A lysine in a loop, its long hydrocarbon stem ending in a positive charge, stands out at this site on a putative pre-16S rRNA nuclease from Pseudomonadota. The binder is a nanobody. Every structure and verdict on binding here comes from prediction, with nothing measured.

Target, possibly a single domain: MSLAAVPHLTAGLQTFLAFDFGLQRTGVATGNVLTRTATPQATIAATGDARLKAIELRIREWQPDALVVGIPFHPDGASHENTRRAQKFSRQLRARFGLKVFEVDERYSTTEALAGGAADADAASACIILEQFLRSLP

Starting nanobody: QVQLVESGGGLVQAGGSLRLSCAASGFSVSNLYAAWYRQAPGKEREWVAAITGYGGTTKYADSVKGRFTISRDNAKNTVYLQMNSLKPEDTAVYYCYVQYTADYWGQGTQVTVSA

Numbering runs sequentially along each chain, not by an antibody scheme. Swaps are always in the binder. Each mutant is made from and compared with the template, the best design so far.

Problem. What does Tyr33Asp do in CDR1?

Solution. Predicted affinity falls sharply. Tyr33 lies against target Leu99 and Lys100, whereas the mutant has no reliable pose. Aspartate might seem a natural partner for lysine, but it probably cannot replace a ring's broad contact.

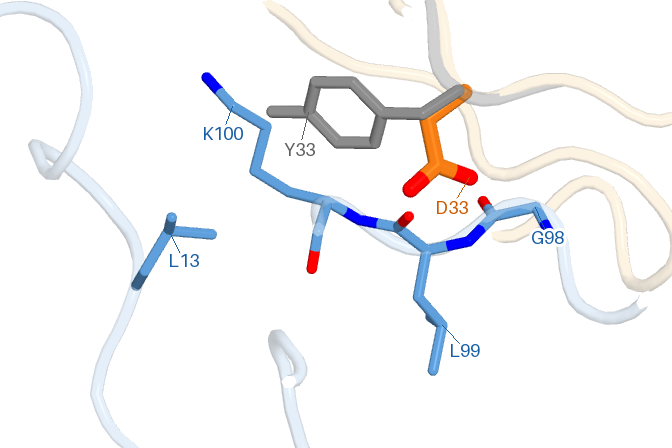
Tyr33Asp is overlaid on the template's pose near target Leu99 and Lys100, with the old side chain gray, the new orange and target residues blue. Dashes in these pictures mark polar contacts in a single prediction; the description keeps to bonds found in a majority of the models.

Problem. How does Asp103Phe fare in CDR3?

Solution. It ranks far lower. Asp103 has no consistent contact with the target, yet phenylalanine leaves the complex unresolved. The contacts do not explain this; aspartate may help shape the loop.

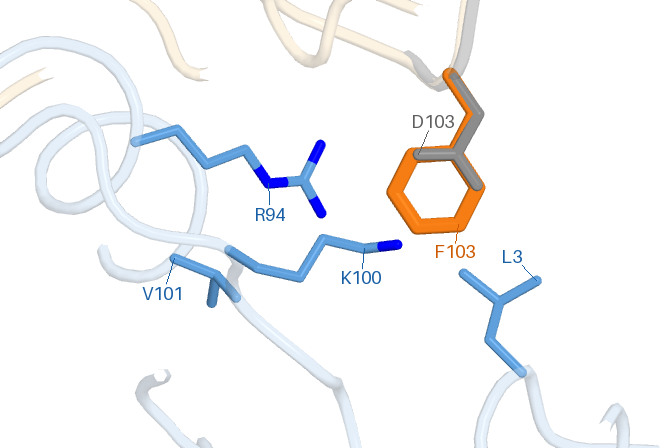
Asp103Phe is overlaid on the template's pose near target Arg94 and Lys100.

Problem. What comes of Tyr54Trp/Tyr100Ala/Thr101Asp, across CDR2 and CDR3?

Solution. Predicted affinity rises, and this becomes the template. Tyr54 rests on target Phe97 alone, while the larger Trp54 also reaches helix residues Glu56, Ile59 and Arg60. Binder positions 100 and 101 keep their backbone hydrogen bonds to target Arg94, and binder Asn31 gains bonds to the backbone of target Ala95 and Arg96. The wider ring is a plausible cause, though the swaps arrive together.

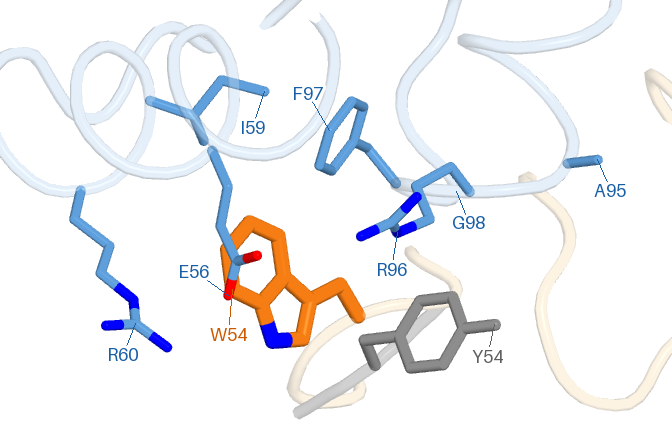
Tyr54Trp is shown with target Glu56, Ile59, Arg60 and Phe97.

Problem. Where does Tyr33Asp/Gln99Val/Asp103Ile, in CDR1 and CDR3, rank?

Solution. Far lower, with no dependable pose. Binder Gln99 normally lies along target Arg94 and Lys100 and hydrogen-bonds to the backbone of target Val101, a bond valine's side chain cannot make. Tyr33Asp has already done badly alone, so the other swaps cannot be judged.

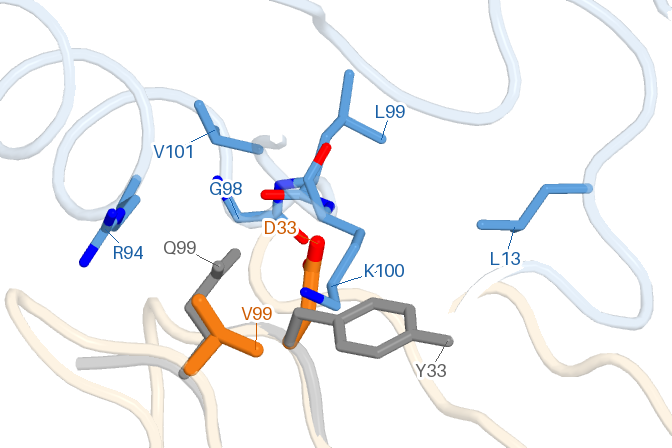
Gln99Val and Tyr33Asp are overlaid on the template's pose near target Arg94, Lys100 and Val101.

Problem. What about Tyr33Phe/Lys59Arg/Asp101Tyr, one swap in each CDR?

Solution. This is a much poorer predicted binder. Phe33 preserves the ring contacts, and Tyr101 keeps its backbone bond while adding contact with target Arg91. Arg59 retains the salt bridge to target Asp65 but loses lysine's hydrogen bond to the backbone of target Gly12. The framework also shifts: binder Tyr37 and Arg45 leave target His8, and Trp105 moves from target Leu9 to Val6. No single swap can be blamed.

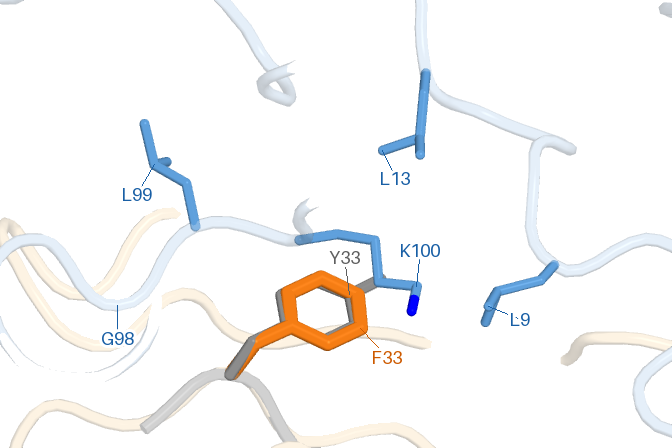
Tyr33Phe is shown with target Leu99 and Lys100.

Problem. How does Leu32Asn/Tyr33His/Asp103Trp, in CDR1 and CDR3, compare?

Solution. By the model, it is far less likely to bind. Leu32 only grazes target Arg94, Ala95 and Gly98, and Asp103 grazes target Met1 and Lys100. Histidine offers a smaller, more polar ring for Tyr33's packing role, but with no credible pose, the cause stays open.

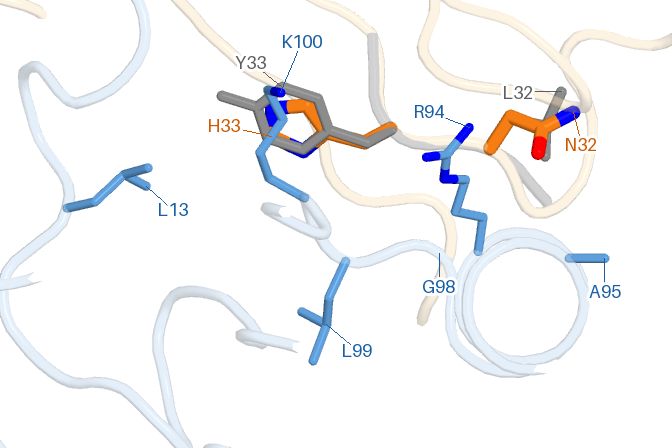
Tyr33His and Leu32Asn are overlaid on the template's pose near target Ala95, Leu99 and Lys100.

Problem. What follows from Trp54Leu/Lys59Tyr/Asp103Leu, in CDR2 and CDR3?

Solution. It ranks far worse and cannot be placed reliably. Leucine lacks Trp54's broad face, tyrosine lacks the charge that pairs Lys59 with target Asp65, and Asp103 is replaced again. Any of these could contribute.

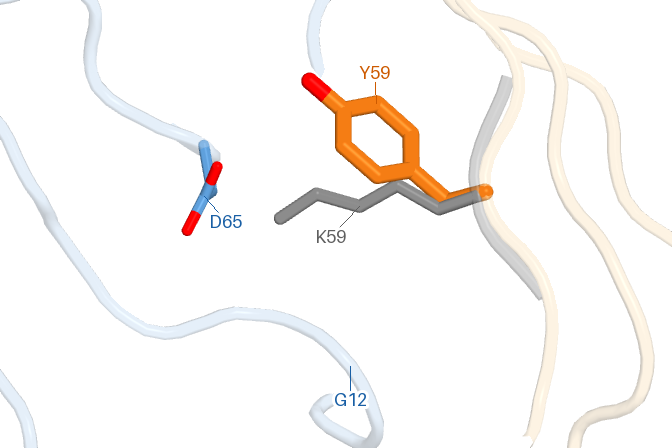
Lys59Tyr is overlaid on the template's pose near target Gly12 and Asp65.

Problem. What is the effect of Gly53Leu in CDR2?

Solution. Predicted affinity falls steeply. Gly53 hydrogen-bonds to target Gly98, backbone to backbone, whereas Leu53 merely brushes target Arg96, Phe97 and Gly98. Binder Asn31 and Lys59 lose their hydrogen bonds to the target backbone, although binder Gln99 gains bonds to target Leu99 and Lys100. Having no side chain probably lets glycine bring the chains close.

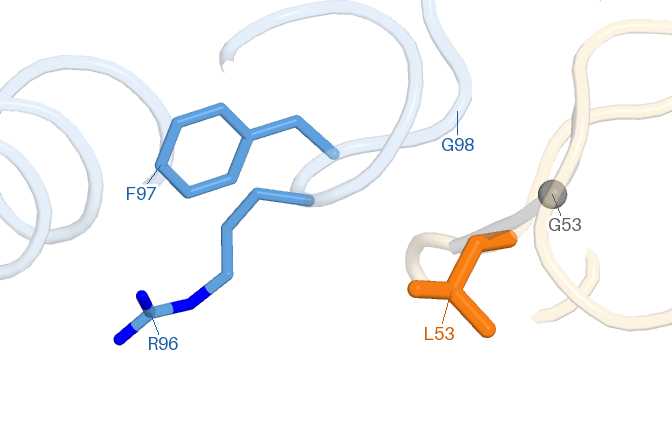
Gly53Leu is shown with target Arg96, Phe97 and Gly98.

Problem. Where does Asn31Trp/Leu32His/Thr52Leu, in CDR1 and CDR2, land?

Solution. It ranks much lower, without a trustworthy pose. The swaps remove Asn31's amide, which bonds to target Ala95 and Arg96, alter the lightly touching Leu32, and enlarge Thr52 where it meets target Leu99. Crowding is possible but unproven.

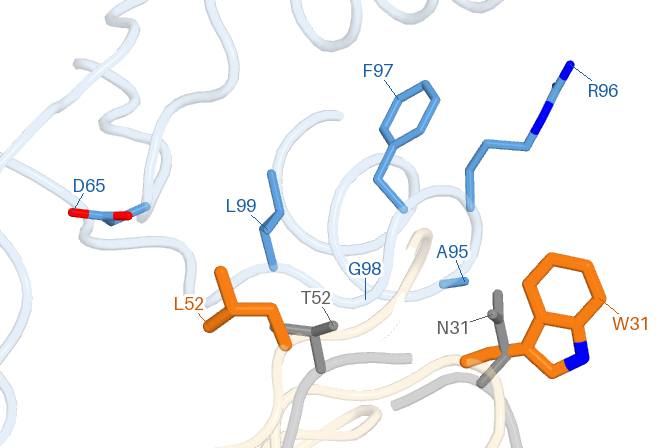
Asn31Trp and Thr52Leu are shown with target Ala95, Arg96 and Leu99.

Problem. What does Asp101Leu do in CDR3?

Solution. Predicted affinity falls. Leucine packs against target Arg91, but the position's backbone bond to target Arg94 disappears. Binder Asn31 also loses its bonds, while binder Gln99 gains one to target Leu99. Aspartate may suit these positively charged surroundings better.

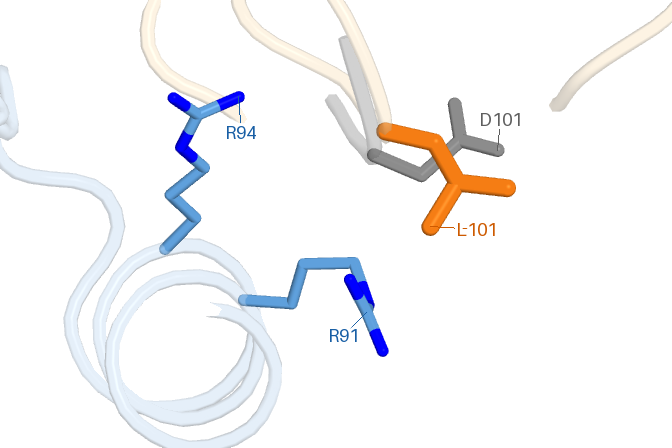
Asp101Leu is shown with target Arg91 and Arg94.

Problem. How does Trp54Thr fare in CDR2?

Solution. It is a poorer predicted binder. Tryptophan spans target Glu56, Ile59, Arg60 and Phe97; threonine only skims target Arg96, to which binder Asn31 no longer bonds. This single swap supports the idea that the patch favors a large ring.

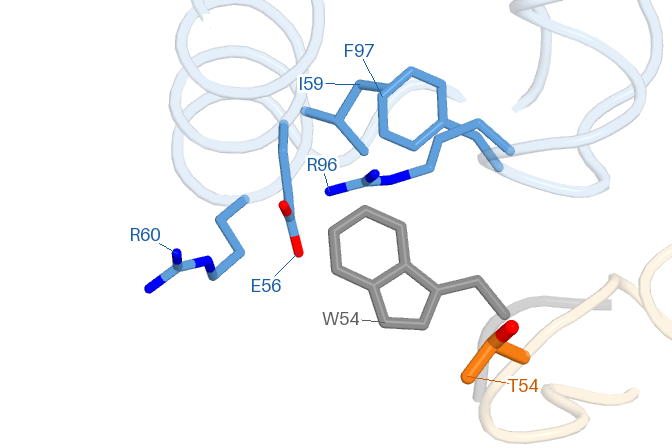
Trp54Thr is shown with target Glu56, Ile59, Arg60, Arg96 and Phe97.

Problem. What happens with Tyr97Asn in CDR3?

Solution. The model finds it much less likely to bind. Tyr97 both packs against and hydrogen-bonds to target Lys100, which the shorter asparagine hardly reaches. Binder Asn31 loses its bonds too. A new salt bridge from binder Asp103 to that lysine and a bond from binder Gln99 to target Leu99 do not compensate, suggesting that the lysine is better served by an aromatic neighbor.

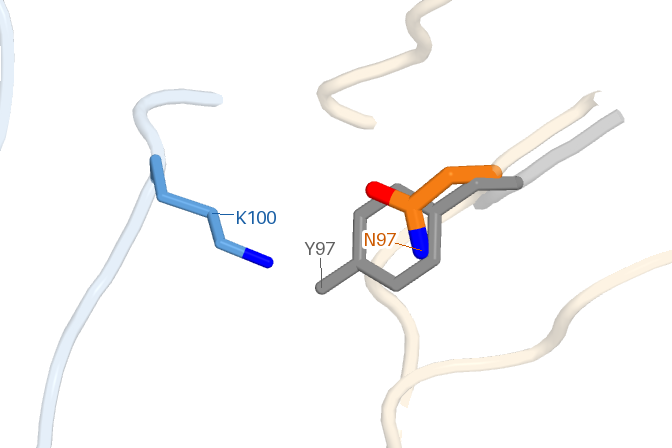
Tyr97Asn is shown with target Lys100.

Problem. How does Lys59Asp/Tyr97Leu, in CDR2 and CDR3, rank?

Solution. Far worse, and no convincing pose emerges. Aspartate would put a negative charge where Lys59 pairs with target Asp65, and leucine's side chain cannot hydrogen-bond to target Lys100. Either could be responsible.

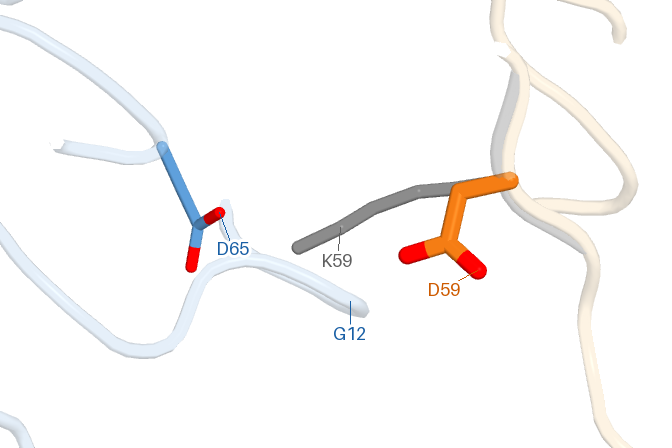
Lys59Asp is overlaid on the template's pose near target Gly12 and Asp65.

Problem. What comes of Gly53Leu/Ala100Val/Ala102Met, in CDR2 and CDR3?

Solution. Predicted affinity falls a long way, and the pose is uncertain. Both alanines border target Arg94, Ala100 through a backbone bond and Ala102 only lightly. Gly53Leu is costly by itself, so little can be learned about enlarging them.

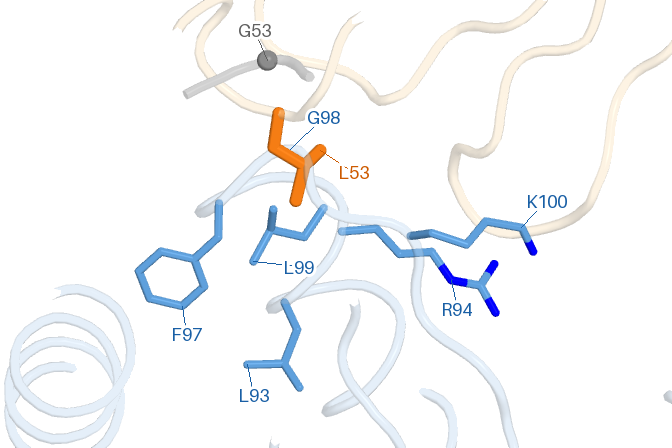
Gly53Leu is overlaid on the template's pose near target Phe97, Gly98 and Leu99.

Problem. What about Asn31Gly/Thr52Asn, in CDR1 and CDR2?

Solution. It ranks higher and becomes the template. Gly31 gives up asparagine's hydrogen bonds and just brushes target Arg94, Ala95 and Gly98, while Asn52 rests on target Leu99 as threonine does. The contacts do not account for the gain. They do suggest that losing Asn31's bonds is not the main trouble in earlier mutants.

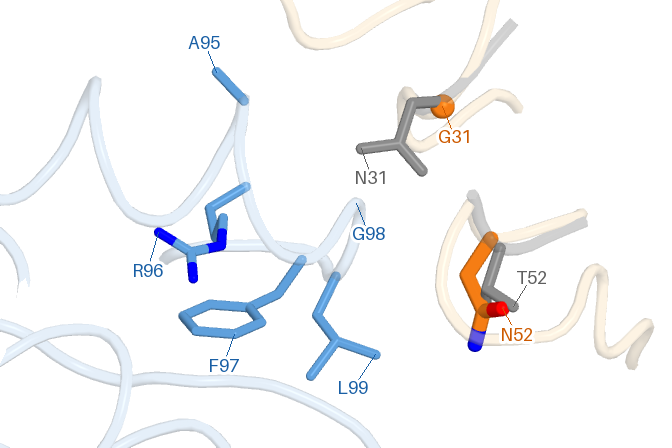
Asn31Gly and Thr52Asn are shown with target Ala95, Arg96 and Leu99.

Problem. What does Ala100Asp do in CDR3?

Solution. The result is a far poorer predicted binder. The backbone bond to target Arg94 survives, so the contacts offer no explanation. Since both tyrosine and alanine have served here, charge or loop shape seems a likelier cause than size.

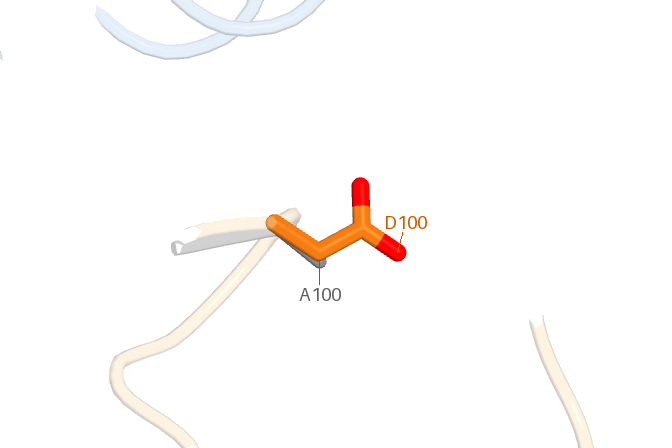
Ala100Asp is shown, with no target residue close enough to draw.

Problem. How does Ala100Trp/Asp101Tyr/Asp103Met, all in CDR3, compare?

Solution. It ranks much worse. Trp100 loses the backbone bond to target Arg94, although Tyr101 makes one and packs against target Arg91, where Asp101 only grazes both. Position 103 trades a faint touch on target Lys100 for one on Met1. Binder Tyr97 loses its hydrogen bond to that lysine, which may reflect a reshaped loop.

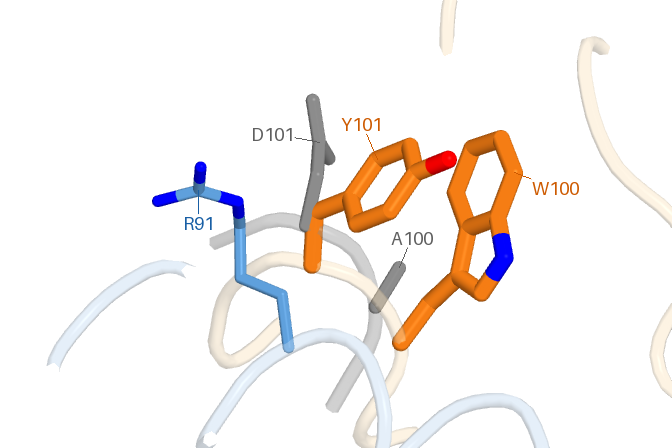
Asp101Tyr and Ala100Trp are shown with target Arg91.

Problem. What is the effect of Gly55Arg in CDR2?

Solution. Predicted affinity rises, and the swap is kept. Gly55 has no lasting target contact, while arginine comes close to the like charge of target Arg60, and binder Tyr33 loses contact with target Leu99. Neither change explains the improvement.

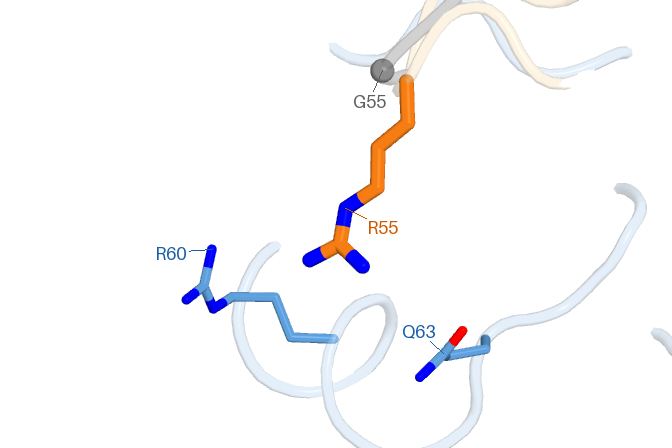
Gly55Arg is shown with target Arg60 and Gln63.

This mutant is the best overall. It carries Asn31Gly/Thr52Asn/Tyr54Trp/Gly55Arg/Tyr100Ala/Thr101Asp, ranks far higher than the start and has a confidently predicted interface.

Final nanobody: QVQLVESGGGLVQAGGSLRLSCAASGFSVSGLYAAWYRQAPGKEREWVAAINGWRGTTKYADSVKGRFTISRDNAKNTVYLQMNSLKPEDTAVYYCYVQADADYWGQGTQVTVSA

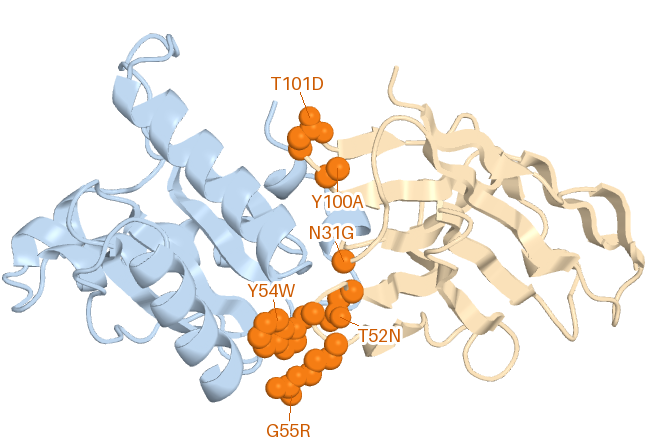
The final complex shows the target in pale blue, the binder in pale orange and side chains that differ from the start as orange spheres.

The predictions favor binder tyrosines at 33 and 97 against target Lys100, and a large ring, Trp54, across target Glu56, Ile59, Arg60 and Phe97. They favor binder Gly53, whose backbone meets target Gly98. Binder Lys59 pairs with target Asp65 and Gly12, and binder Gln99 bonds to target Val101, though neither is tested alone. Framework residues Tyr37, Arg45, Trp47 and Trp105 cover target His8, Leu9, Ala11 and Gly12.

Elsewhere in the binder, the model prefers Ala100 and Asp101 beside target Arg94, Asp103 despite its scant contact, the Gly31/Asn52 pair, and Arg55 for reasons unclear. It disfavors short polar replacements for the rings at 33, 54 and 97, bulk at 53, aspartate at 100, and hydrophobic replacements for the aspartates at 101 and 103.